# Shaping a minibinder against a bacterial thermonuclease family protein

Let's begin with a glutamine. It projects from a helix of our target, a bacterial thermonuclease family protein, with a proline and an isoleucine beside it and acidic side chains nearby.

Here is the target: MSSTAPSNSENDLYTYKAKITSVYDGDTVTANVDLGFKTWAHGEKIRLYRINTPEVRGVERPQGLISRDWLREKLMDKEVLIRTVRDKKGKYGRYLAEIFLDGVNINEQLVEEGLAEYKEY

And here is our starting minibinder, 66 residues long: QRLTALERDVAAAIAQFRSGASLSPKFVRHMRRYYRRMLEEGEPGVSPEILREAIAEAEEALRRLQ

Backbone model:
Amino acid sequence: MSSTAPSNSENDLYTYKAKITSVYDGDTVTANVDLGFKTWAHGEKIRLYRINTPEVRGVERPQGLISRDWLREKLMDKEVLIRTVRDKKGKYGRYLAEIFLDGVNINEQLVEEGLAEYKEY
Amino acid sequence: QRLTALERDVAAAIAQFRSGASLSPKFVRHMRRYYRRMLEEGEPGVSPEILREAIAEAEEALRRLQ
């Protein structure tokens, strides 16, 4: 997967405009996704591809809240571009995606800030 | 005096700073910034005293982590 921002042409088959409507934790959000032709997929769960953030429950909660609230401040109610890893849900019914805000790859920004780690597959 | 839910989260962070839990310096700096912002803005539901304690413990933890 390229780390660069997608083009504004929106010619990528896996790239969509979306509006972030909620942030559950530092690596899971909900968005309304613009599929084109005046068609929207509302309330889609998006898992941020290739990264993990601390859990918002249990012993990691103080750290998890920091990553979550950082992401909320960045993305809540923002229009973004999402680049999905193929158009299918993972085993938990969430799409895997990279999120771009104003040309910045947010998945990578979280890691650069020390708020997330790359996930090994 | 009973702690609010937010104060309990801050207290848990204080305990982690004191225990030497495996926290990266970058993460501790973010946590310190988060608590400083709450203190400056006067976040409802959390006392300035526990926020000052969290900031001080984060600073001490950063000294240990270099």

That glutamine is target Gln63. The binder's first helix meets the stretch from Val59 to Leu65, while its second covers target Ile66 and Leu115. Every structure and outcome here is computed, not measured. Each step modifies the best design so far, which we call the template.

## 1. Gln16Glu, Leu23Ala, Lys26Gly and Arg37Asn

This variant, set against the template, is predicted to be a far weaker binder. In the template, binder Gln16 and Leu23 meet target Gln63, Lys26 hydrogen-bonds to the backbone of target Glu112, and Arg37 pairs with target Glu73. The variant cannot be placed reliably, and we cannot yet single out a cause.

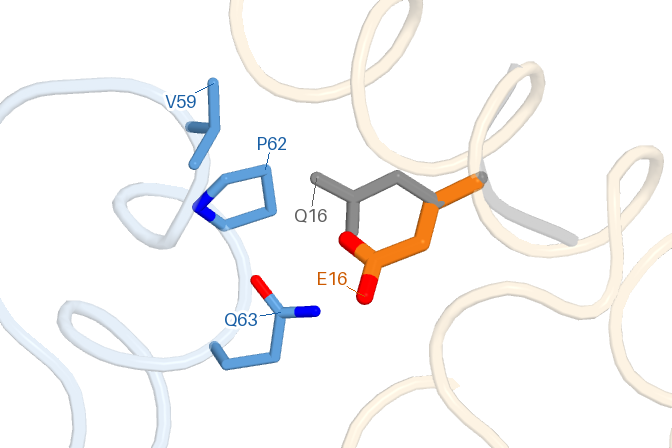
Gln16Glu is overlaid on the earlier pose, with the old side chain gray, the new one orange, and target Val59, Pro62 and Gln63 blue. The close-ups each come from a single predicted structure, whose polar contacts are dashed; a bond that most other predictions lack is treated as absent in the text.

## 2. Glu60Lys

Once Glu60Lys is made, the binder is expected to grip far more tightly than the template does. Yet this position, on the third helix, has no lasting contact with the target before or after. Reversing the charge might suit the acidic site or steady the binder's fold, but the contacts don't tell us. We carry Lys60 forward.

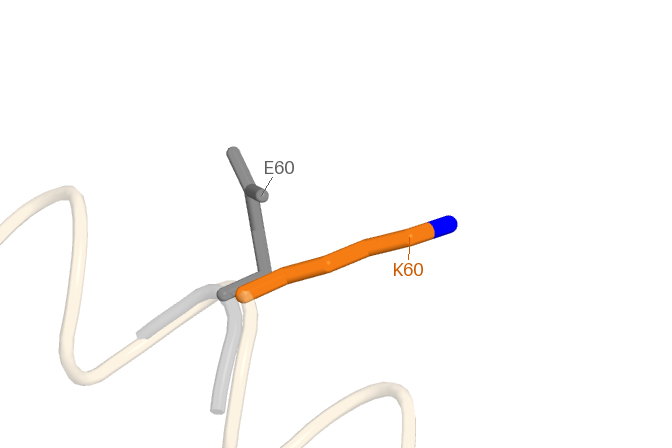
Binder Glu60Lys appears with no target residue near enough to draw.

## 3. Gln16Arg, Leu23Phe, Phe27Met and His30Phe

The modelled grip of this variant loosens sharply. Binder Phe27 normally lies against target Pro54, Gln63, Ile66 and Leu115, while His30 hydrogen-bonds to both the backbone and side chain of target Glu113. Phenylalanine cannot make those bonds, which may matter, but the replacements come together and leave no trustworthy pose to inspect.

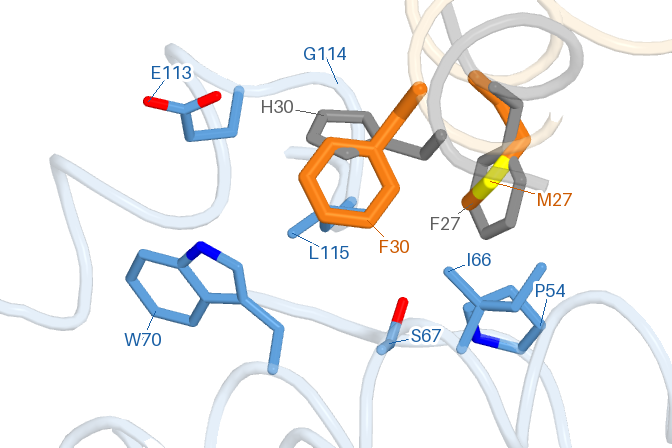
Phe27Met and His30Phe are shown with target Pro54, Ile66, Trp70, Glu113 and Leu115.

## 4. Phe27Tyr and His30Lys

With this pair, predicted binding comes out far weaker than for the template, and the pose becomes uncertain. Tyrosine brings a hydroxyl to a largely nonpolar patch, and lysine replaces the ring resting on target Glu113 and Leu115 with a flexible, charged chain. Either could be responsible.

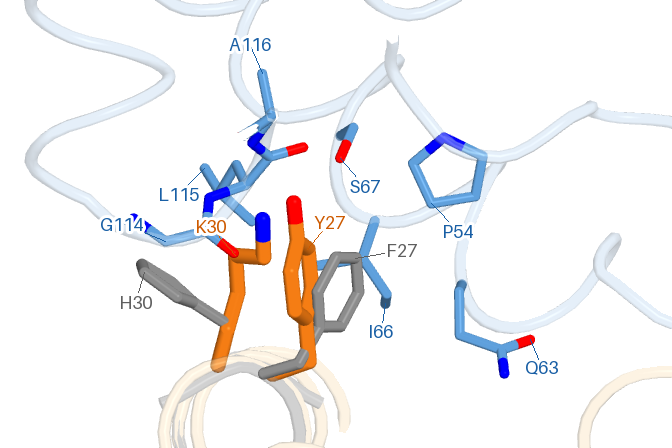
Phe27Tyr and His30Lys are overlaid on the earlier pose near target Pro54, Gln63, Ile66 and Leu115.

## 5. Phe27Asp

Computed binding strength for Phe27Asp seems far lower than for the template. Here a single replacement is enough to leave no dependable pose. Aspartate is short and charged, so it probably fails to cover target Ile66 and Leu115 and pays dearly for leaving water.

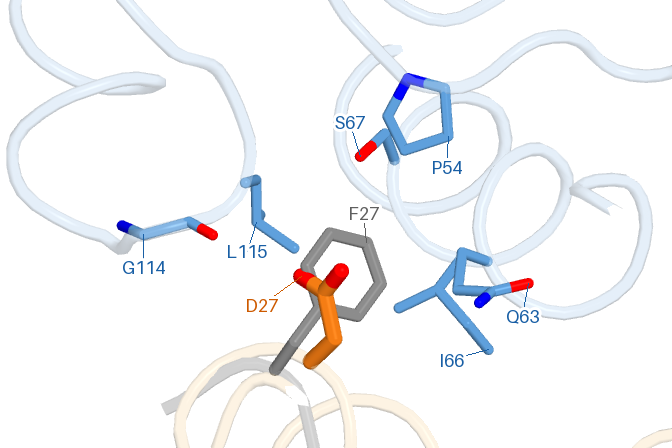
Phe27Asp is overlaid on the earlier pose among target Pro54, Gln63, Ile66 and Leu115.

## 6. Ala13Arg and Met31Lys

Set against the template, this variant is a much weaker binder in the prediction, with no clear placement. Binder Ala13 and Met31 both rest on target Pro62, and Met31 also reaches target Ile66. Long, charged side chains plausibly fit that nonpolar surface badly, though we cannot divide the blame.

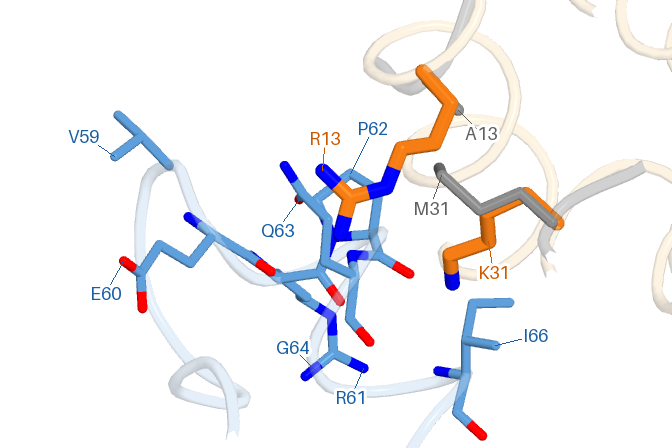
Ala13Arg and Met31Lys are overlaid on the earlier pose around target Arg61, Pro62, Gln63 and Ile66.

## 7. Leu23Ala

Once Leu23Ala is made, the binder is expected to hold on about as tightly as the template does. Leucine, in a binder loop, leans on target Gln63, whereas alanine only grazes it. That contact apparently contributes little. The template stays as it is.

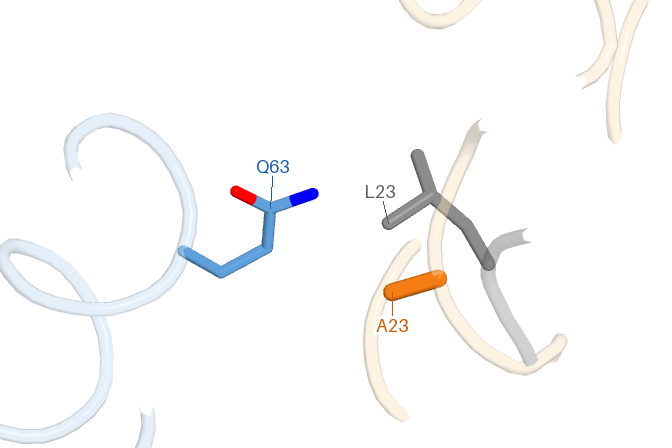
Leu23Ala is shown beside target Gln63.

## 8. Gln16Glu

The predicted grip of the Gln16Glu variant loosens greatly. Glutamine, on the first helix, hydrogen-bonds to target Gln63 and the backbone of Val59; with glutamate, no reliable pose emerges. The shapes are nearly identical, so the negative charge is a likely culprit. This replacement alone could account for step 1.

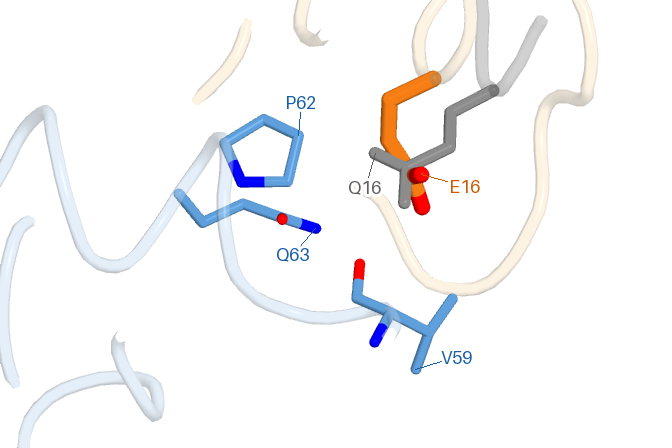
Gln16Glu is shown with target Val59, Pro62 and Gln63.

## 9. Phe27Tyr and Arg37Asp

With these replacements, computed binding comes out far weaker than for the template, and we get no convincing pose. Aspartate would put a like charge near target Glu73, the former partner of binder Arg37. Tyrosine at 27 has now appeared in two large losses, which is suspicious, but it has never come alone.

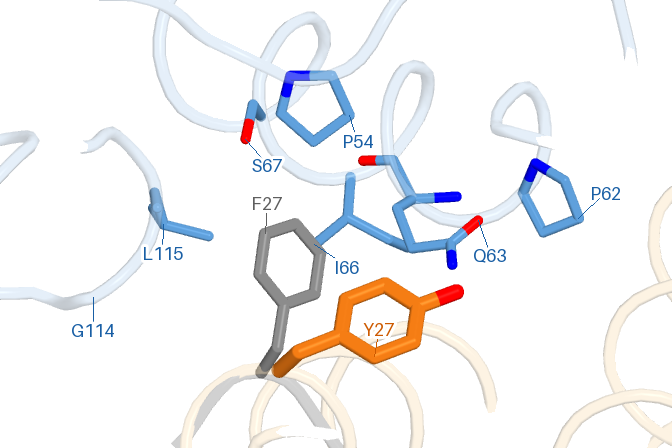
Phe27Tyr is overlaid on the earlier pose near target Pro54, Gln63, Ile66 and Leu115.

## 10. Leu6Lys and Arg37Asn

Predicted binding strength for this variant seems higher than for the template. Asn37 gives up the salt bridge to target Glu73, and position 6, on the first helix, makes no steady contact with either side chain. So the contacts don't explain the gain. Both replacements join the template.

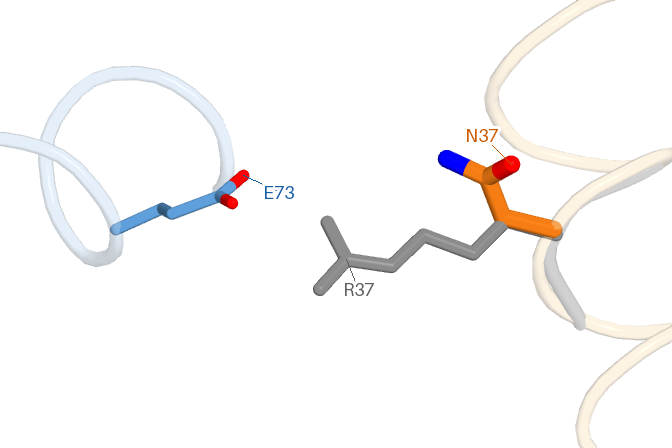
Arg37Asn is shown with target Glu73.

## 11. Leu23Ile and Asn37Arg

This variant, set against the new template, is modelled as a roughly equivalent binder. Arg37 restores the salt bridge to target Glu73, while Ile23 only brushes target Gln63. Unless the effects cancel, that bridge is worth little, as is common for exposed charge pairs. We keep neither replacement.

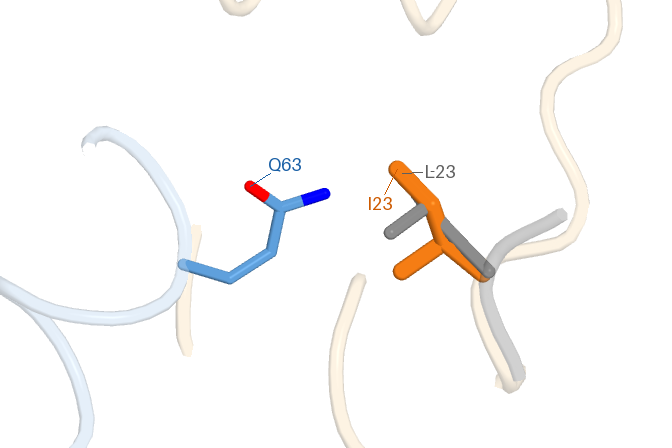
Leu23Ile is shown next to target Gln63.

## 12. Leu23Ile, Phe27Met, Glu41Asp and Ala58Thr

Once these are made, the binder is predicted to grip more tightly than the template does. Ile23 rests on target Gln63. Met27 keeps target Gln63, Ile66 and Leu115 but lets go of Pro54. Nearby, binder His30 now reaches target Ile66, and binder Met31 loses touch with Gln63. Binder positions 41 and 58 make no lasting contact.

Flexible, nonpolar methionine may let the second helix settle better, but no single replacement earns the credit. All four go forward. Notice that Phe27Met also appears in step 3, so its companions there probably drive that loss.

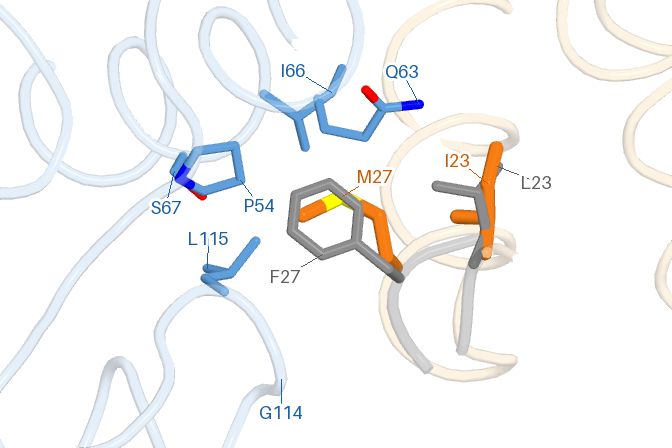
Phe27Met and Leu23Ile are shown with target Pro54, Gln63, Ile66 and Leu115.

## 13. Ile23Ser and His30Ile

The computed grip of this variant loosens. Ser23 gains a hydrogen bond to target Gln63, but Ile30 touches only target Gly114, giving up histidine's bonds to Glu113 and its packing against Ile66 and Leu115. Binder Lys26 also releases target Glu112 and Glu113, and Met27 leaves Ile66. Since position 23 tolerates alanine, losing the histidine is the likelier cause.

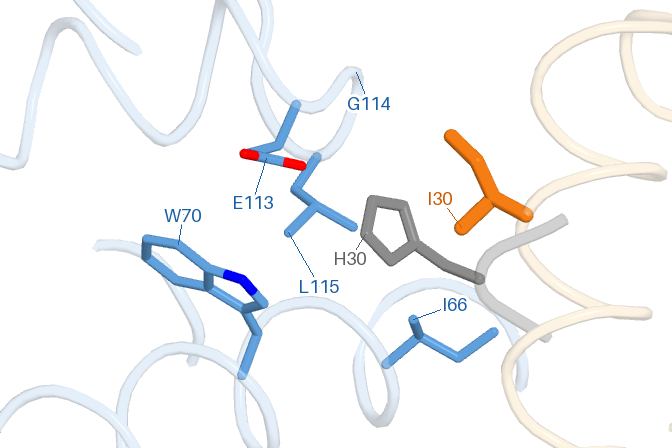
His30Ile is shown with target Ile66, Trp70, Glu113, Gly114 and Leu115.

## 14. Met31Phe and Tyr34Trp

With this pair, modelled binding comes out far weaker than for the template. Met31 ordinarily covers target Pro62 and Ile66, while Tyr34 lies on Ile66 and hydrogen-bonds to target Asp69. Now the binder moves elsewhere: Phe31 meets target Leu35, Phe37 and Thr39, and Trp34 meets target Tyr16, Leu35, Asp87 and Tyr95. Perhaps the original site cannot accommodate the added bulk.

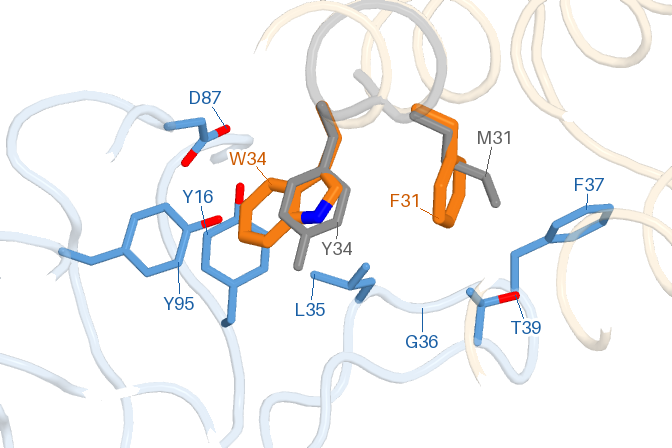
Met31Phe and Tyr34Trp are shown near target Tyr16, Leu35, Phe37 and Tyr95, with the old binder overlaid on the new pose.

## 15. Asp9Phe, Ser24Asn, His30Met and Met31Gln

Predicted binding strength here seems far lower than for the template, and the binder finds no convincing position. Phe9 cannot keep aspartate's salt bridge to target Arg61, Met30 cannot reproduce the bonds to target Glu113, and Gln31 brings polarity to target Pro62 and Ile66. Binder Ser24 only skims target Gly114 to begin with. Several losses may add up.

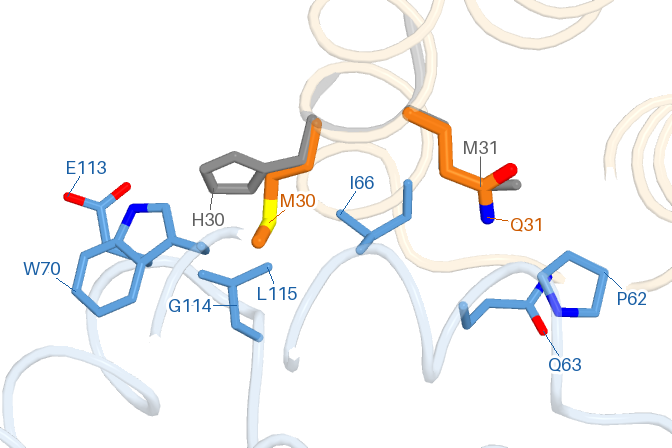
His30Met and Met31Gln are overlaid on the earlier pose near target Pro62, Ile66, Glu113 and Leu115.

## 16. Gln16Leu

The Gln16Leu variant, set against the template, is predicted to bind about equally well. Leucine loses the hydrogen bonds to target Val59 and Gln63 but stays against Pro62. Compare step 8: those bonds appear replaceable, so glutamate's trouble is probably its charge. The template keeps Gln16.

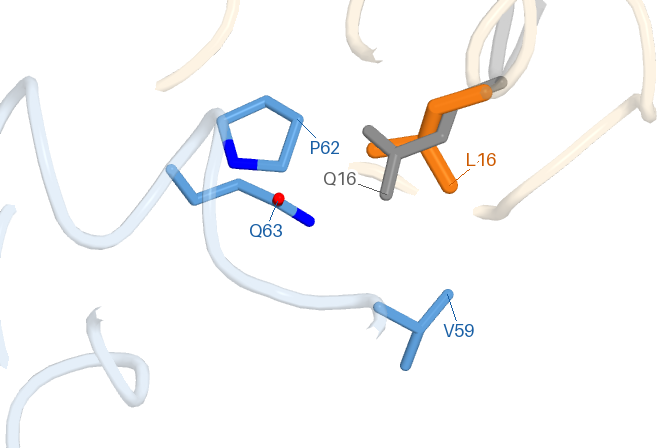
Gln16Leu is shown with target Val59, Pro62 and Gln63.

## What this target wants

The best design comes from step 12 and is predicted to bind far better than the start, with a confidently modelled interface. It carries Leu6Lys, Leu23Ile, Phe27Met, Arg37Asn, Glu41Asp, Ala58Thr and Glu60Lys.

Here is its sequence: QRLTAKERDVAAAIAQFRSGASISPKMVRHMRRYYRNMLEDGEPGVSPEILREAIAETEKALRRLQ

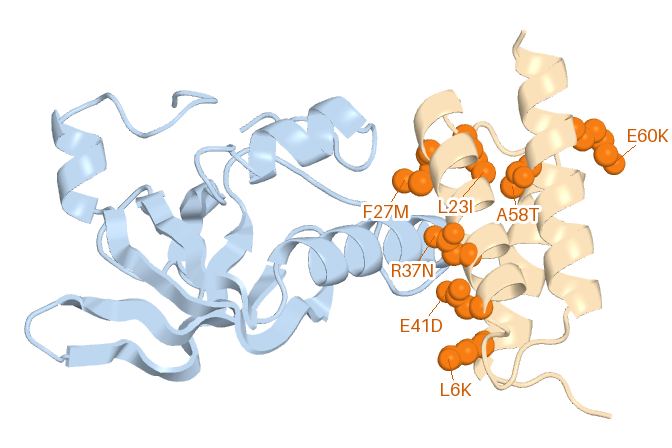
The final complex shows the target in pale blue and the binder in pale orange, with side chains that differ from the start as orange spheres.

The predictions favor a nonpolar center over target Pro62, Ile66 and Leu115, supplied by binder Ala13, Met31, and methionine or phenylalanine at 27. Around it, they favor His30 bonding to target Glu113 and an uncharged glutamine or leucine at 16. Binder Asp9, Lys26 and Tyr34 keep their polar links to target Arg61, Glu112 and Asp69, although these positions, like 13, 30 and 31, are never changed alone.

Binder positions 23 and 37 look more forgiving, and lysine is favored over glutamate at 60 despite lying off the interface. Above all, the predictions argue against negative charge at 16 or 27. More tentatively, they warn against tyrosine at 27, replacing His30, charge at 13 or 31, and extra bulk at 31 and 34.